The target is an ABC transporter substrate-binding protein from a Gammaproteobacteria bacterium.

Target sequence: MVSAQQLTAVETAELGVETLLETVVASKDFFLSDRDRYFTEVEDVLNTFVDFDEVANVVMNRYAVDATSEQKQRFAGILRNTLTRFYGASLVNYNDEELVFLPLNNENTAPRTDTVVAMELRGSDSNLRLQYQMFLNENDEWKLKNLSLAGINLGRQYFTQFSALMTQYNNDIDLVLDNWQ

Starting minibinder sequence: MSKKEYKKYLKILRIVVLPILELLLPIADKNLAKAEKAFKEGKVTKKEHKKTVKKLEKERKKIIKLLKKIQ

Computed backbone of the complex, before any changes:
């Protein structure tokens, strides 16, 4: 704990997922008895390896330059809450099954500030590829800012939604955020 | 792969992959609905609309196919 060496992007992604699953198992009784505590535990783990401010920037894409710092922070909070509640609720039935990651890019070291951690979930007939877009923040910590599953990019899907709302509300970011869901 | 190992693998796949797909599907549905609304309101051209819908439908179909395969 005190001797935490600087983790690689791969190590950060693996530890983050493992810690998330451990937290769900340890906290799942709170899902019924103290739901806010359960989601706080899940959110705290997500915050250790996900940078929700940068997720918001990825989702806003070209519109990020038009947003104030307050609007960006508000959107980051919306995304944090949405993703925390969705993953927390989806994982509550997890029961300590072993998880196997097959990293595809373990030794990719260039460049060192932005990389993709590719993982493959093994199957007899098919393999599903999960890709975490990782970046090195100003504190030299690797953080997650986007993911793709089987080539479907979450950030791009959310950007499509953001862009459509910008069109609907005549580029009024506050109205977009008020109607985000 | 033994039958026991295959069942264990399917449980792990469902735990990791299913939540991501369940998050993506409503987003894809909402994006298609918004694309149709924008076209009906005259906010996008017919050419732009066709290109957008084709891409979104392709991605939505892929999500559904993966959901059926995992479940």

All structures and binding effects described here come from computation rather than measurement.

## Round 1

Glu22Asn + Lys30Arg is predicted to outperform the starting design, and becomes the incumbent. Binder Arg30 keeps lysine's contact with target Gln181 and adds a hydrogen bond to its backbone. Binder position 22 leaves target Phe86 and only grazes Ser90. The new bond may explain the gain, but neither change is tested alone.

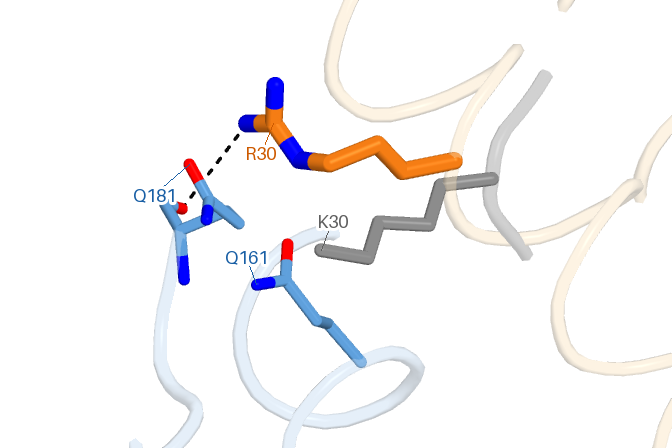
Lys30Arg near target Gln161 and Gln181, with the old side chain gray, the new one orange and target residues blue. Only one of the repeated predictions is pictured each time, with dashes for its possible hydrogen bonds; some don't hold up in repeat predictions, and the text doesn't count them.

## Round 2

With Tyr9Phe + Leu23Val, predicted affinity diminishes versus the incumbent, so both are dropped. Binder Phe9 lies against target Leu121, Arg122 and Gly123, where tyrosine only brushed Leu121. The binder's shorter Val23 keeps target Leu83 and Phe86 but loses Leu154, a hydrophobic contact that may matter more.

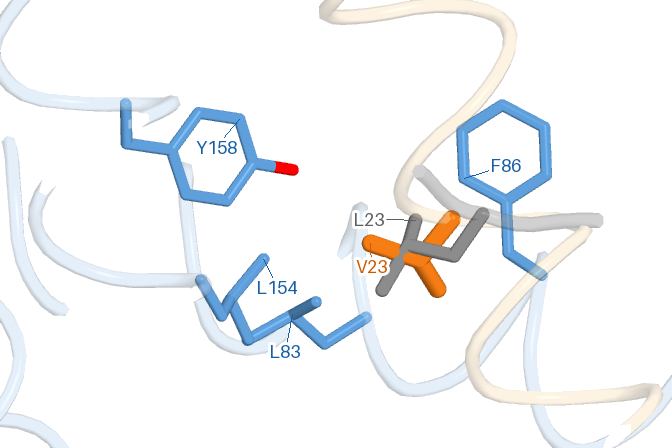
Leu23Val among target Leu83, Phe86, Leu154 and Tyr158.

## Round 3

After Leu24Phe + Arg30Lys + Leu66Phe, modelled affinity is lower, and the incumbent stays. Binder Phe24 trades target Gln157 for Leu147, Phe66 adds target Ala150, and Lys30 still hydrogen-bonds to target Gln181 but no longer packs there. Binder Asn31 loses its bond to the target's Gln161 backbone, so the bulkier rings may shift the first helix.

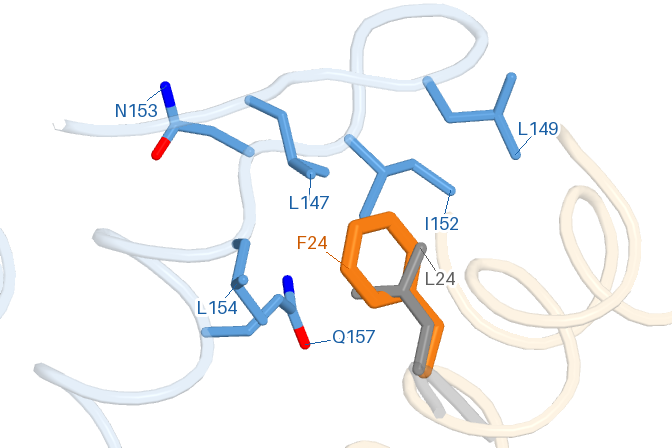
Leu24Phe beside target Leu147, Ile152, Leu154 and Gln157.

## Round 4

Lys8Tyr + Glu59Thr + Lys69Met is predicted to outperform the incumbent and replaces it. Binder Tyr8 meets target Val100, as lysine did. Thr59 exchanges a hydrogen bond to target Gln157 for contact with Ile152, and Met69 exchanges a salt bridge to target Asp125 for contact with Leu128. Covering these nonpolar side chains plausibly repays the lost polar bonds, which must compete with water.

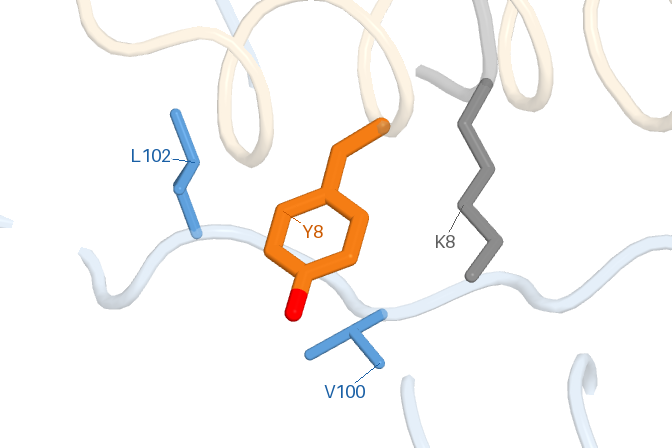
Lys8Tyr near target Val100 and Leu102, with the old binder laid onto the new pose.

## Round 5

With Arg30Tyr + Lys37Leu + Lys62Val, computed affinity falls below the incumbent's, and the set is discarded. Binder Tyr30 touches target Gln161 and Gln181 without arginine's hydrogen bonds. Val62 keeps target Ile152 but loses the backbone bond to Ala150, while Leu37, like lysine, only skims target Gln168. The missing bonds are a likely cost.

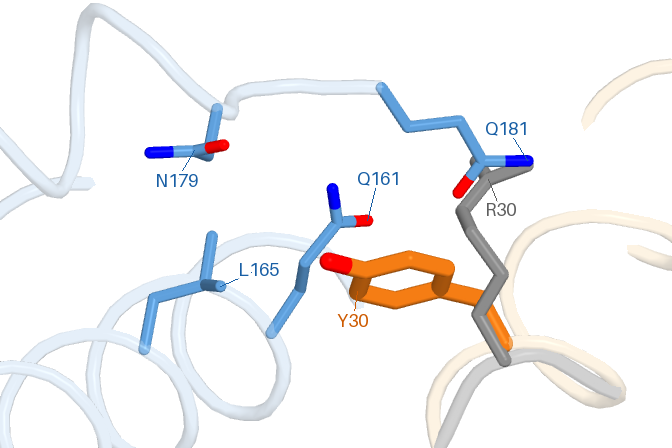
Arg30Tyr near target Gln161, Leu165, Asn179 and Gln181.

## Round 6

After Leu24Ala + Ile27Met, predicted affinity is far lower, and the incumbent stands. Binder Leu24 had covered target Ile152, Leu154 and Gln157, while Ile27 met target Gln157 and Tyr158. The variant cannot be placed reliably, so its contacts are unknown. Alanine may leave a hole in the hydrophobic interface.

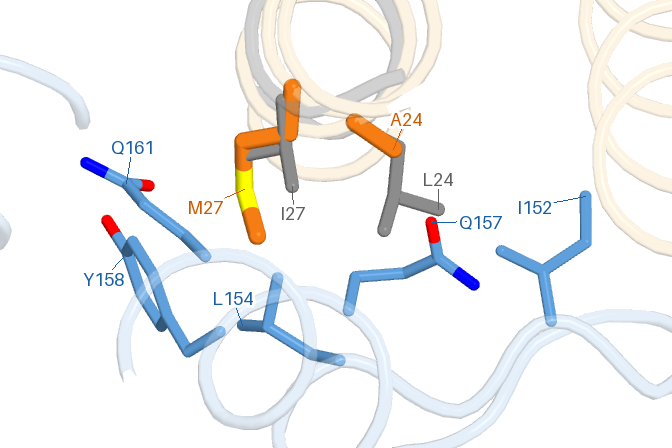
Leu24Ala + Ile27Met with target Ile152, Leu154, Gln157 and Tyr158.

## Round 7

Leu24Arg + Ile27Leu + Asn31Ala is predicted to underperform the incumbent by a wide margin and is dropped. Again, no trustworthy arrangement emerges. Binder Arg24 would bring charge against target Ile152 and Leu154, and Ala31 lacks the amide suited to bonding the target backbone at Gln157 and Gln161. Either could hurt, as could reshaping binder position 27.

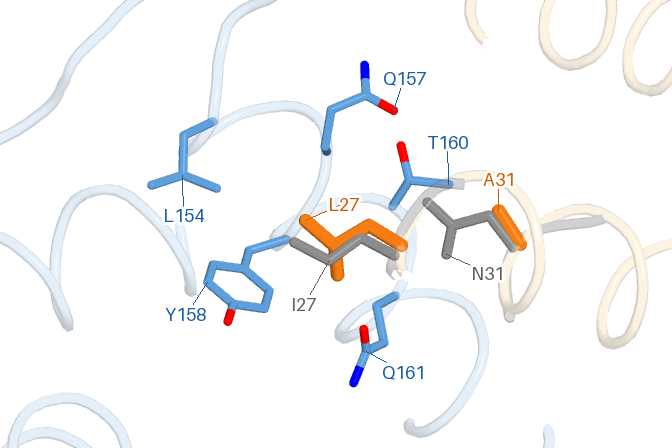
Ile27Leu + Asn31Ala near target Gln157, Tyr158, Thr160 and Gln161, with the variant laid onto the earlier pose.

## Round 8

With Leu23Met + Lys37Tyr, predicted affinity is roughly retained, and the incumbent stays. Binder Met23 reaches target Leu83, Phe86 and Leu154, just as leucine does. Set beside valine in round 2, this suggests that nonpolar reach matters here. Tyr37 makes fuller contact with target Gln168, without a net benefit for the pair.

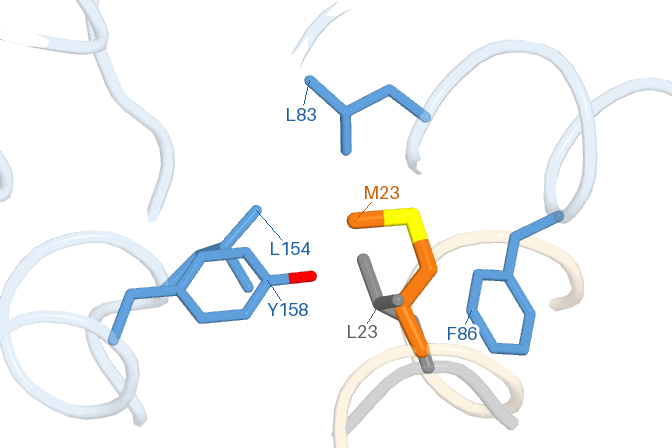
Leu23Met among target Leu83, Phe86, Leu154 and Tyr158.

## Round 9

After Ile12Leu + Ile27Val, modelled affinity is much lower, so neither is kept. Binder position 12 moves from target Leu121 to target Val17, while Val27 still meets target Gln157 and Tyr158. These contacts do not readily explain so large a loss, though altered branching or a missing methyl group could spoil a close fit.

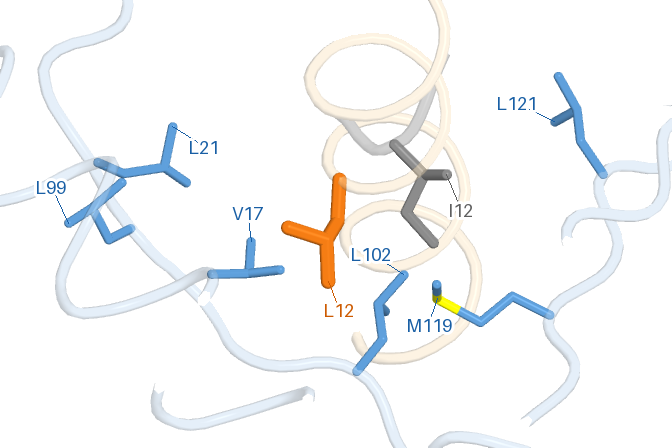
Ile12Leu amid target Val17, Leu102, Met119 and Leu121.

## Round 10

Asn31Thr + Thr59Tyr is predicted to fall far short of the incumbent and is discarded. Binder Thr31 still rests on target Thr160 and Gln161, but asparagine's bonds to the Gln157 and Gln161 backbone vanish. Tyr59 leaves target Ile152 for Gln157. Threonine probably lacks the reach for those bonds, although the tyrosine may share the blame.

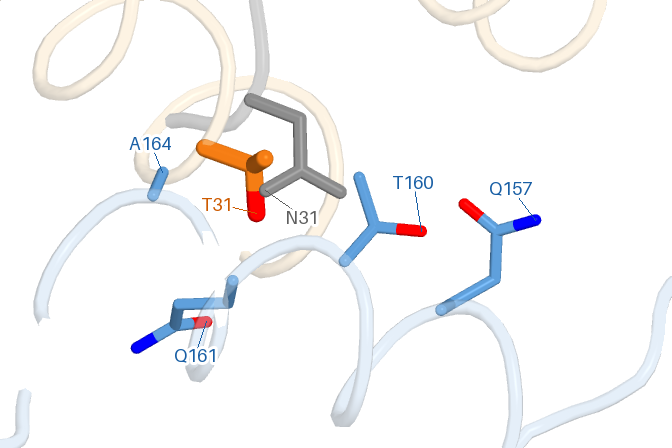
Asn31Thr beside target Gln157, Thr160, Gln161 and Ala164.

## Round 11

With Lys11Phe + Lys43Leu, computed affinity improves over the incumbent, and both carry forward. Binder Lys11 hardly reached target Glu98, whereas Phe11 settles against target Leu21, Tyr94 and Val100. In the binder's loop, Leu43 firms up a marginal contact with target Thr167. Burying a ring in a hydrophobic patch is an appealing explanation, but both changes may contribute.

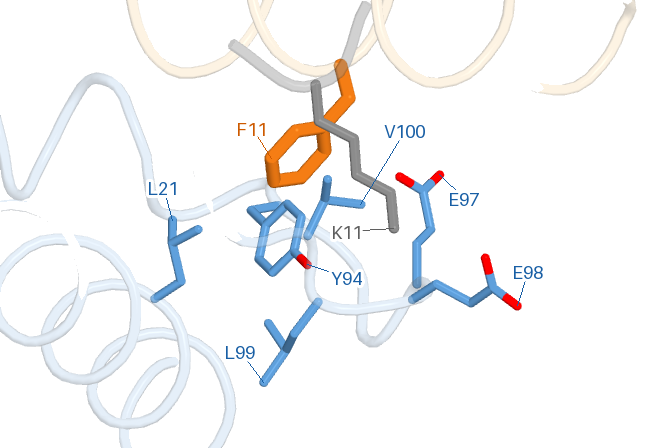
Lys11Phe near target Leu21, Tyr94, Glu98 and Val100.

## Round 12

After Ile15Val + Val17Ser, predicted affinity is lower, and the incumbent remains. Binder Val15 keeps target Leu21 and Tyr94 but loses Leu91. Ser17 still touches target Leu149, now placing a hydroxyl by a side chain that cannot hydrogen-bond to it, probably a poor exchange.

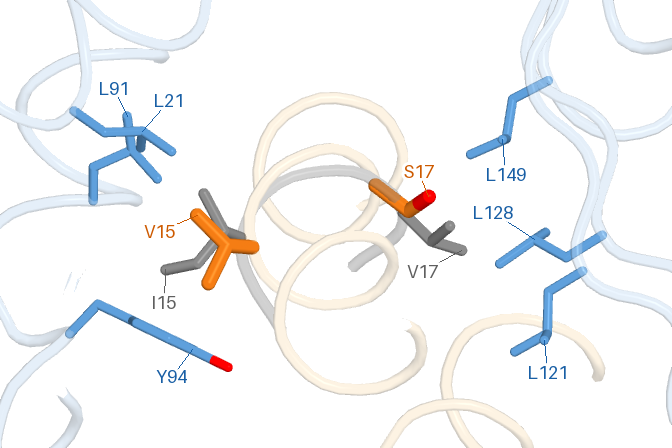
Ile15Val + Val17Ser with target Leu21, Leu91, Tyr94 and Leu149.

## Round 13

Ile15Val + Lys34Asn is predicted to outperform the incumbent and takes its place. Binder Val15 again releases target Leu91, which binder Pro19 picks up. Asn34 keeps target Ala164 but loses Leu165, and the contacts leave the gain largely unexplained. Since Val15 appears in both this round and the previous one, Ser17 looks the likelier cause of that earlier loss.

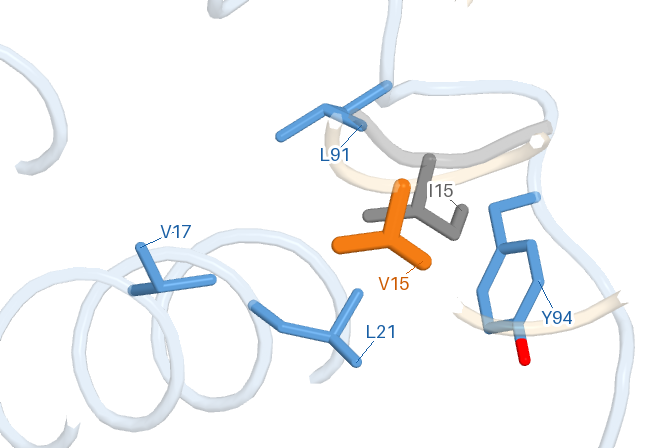
Ile15Val among target Val17, Leu21, Leu91 and Tyr94.

## Round 14

With Lys7His + Ile27Met + Leu43Asp, modelled affinity diminishes versus the incumbent, so the set is dropped. Binder His7 touches target Val100 but forfeits lysine's salt bridge to Glu98. Met27 adds target Leu154, and Asp43 stays against target Thr167, now with a charge. The lost salt bridge may contribute. Met27 also fits into a modelled complex here, which casts more suspicion on Leu24Ala in round 6.

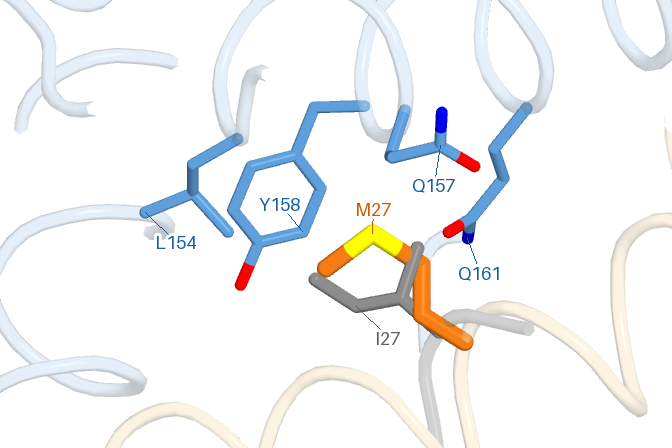
Ile27Met beside target Leu154, Gln157, Tyr158 and Gln161.

## Round 15

After Tyr9Phe + Asn34Ile, predicted affinity is about the same, and the incumbent is kept. Binder Phe9 retains target Leu121 but loses Arg122 and Gly123, while Ile34 moves from target Ala164 to Gln161 and Leu165. Unless the effects cancel, both positions tolerate these changes, pointing to Leu23Val as the liability in round 2.

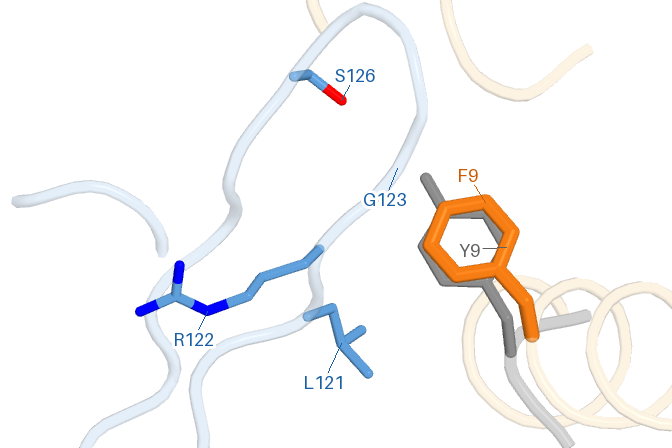
Tyr9Phe near target Leu121, Arg122, Gly123 and Ser126.

## The resulting design

The best design comes from round 13 and carries Lys8Tyr + Lys11Phe + Ile15Val + Glu22Asn + Lys30Arg + Lys34Asn + Lys43Leu + Glu59Thr + Lys69Met. It is predicted to bind far better than the start, with a confidently modelled interface.

Final sequence: MSKKEYKYYLFILRVVVLPILNLLLPIADRNLANAEKAFKEGLVTKKEHKKTVKKLEKTRKKIIKLLKMIQ

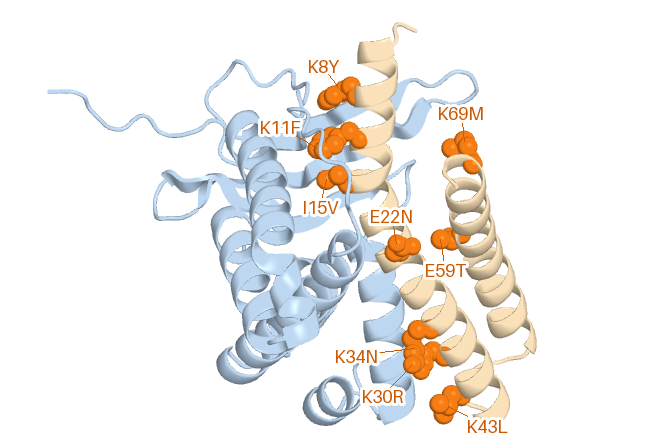
The whole final complex, with the target pale blue, the binder pale orange and side chains that differ from the start as orange spheres.

## What this target wants

The predictions favor a hydrophobic face along the binder's first helix. Position 23 suits leucine or methionine, long enough to span target Leu83, Phe86 and Leu154. Position 24 suits leucine against target Ile152 and Leu154, and binder Ile12 and Ile27 are best kept. Improved designs extend the nonpolar coverage with Phe11 by target Tyr94 and Val100, Leu43 by target Thr167, and Met69 by target Leu128.

They also favor polar side chains that reach the target backbone: binder Asn31 at target Gln157 and Gln161, and Lys62 at target Ala150. Binder Arg30, hydrogen-bonded to target Gln181, and Lys7, paired with target Glu98, appear worth preserving too.

Because every change comes in a group, these preferences are inferences. The predictions argue against shrinking binder positions 23 or 24, putting a ring or charge at 24, making 17 polar, or giving up the hydrogen bonds at 30, 31 and 62. Even conservative swaps at 12 and 27, made together, carry a large predicted cost.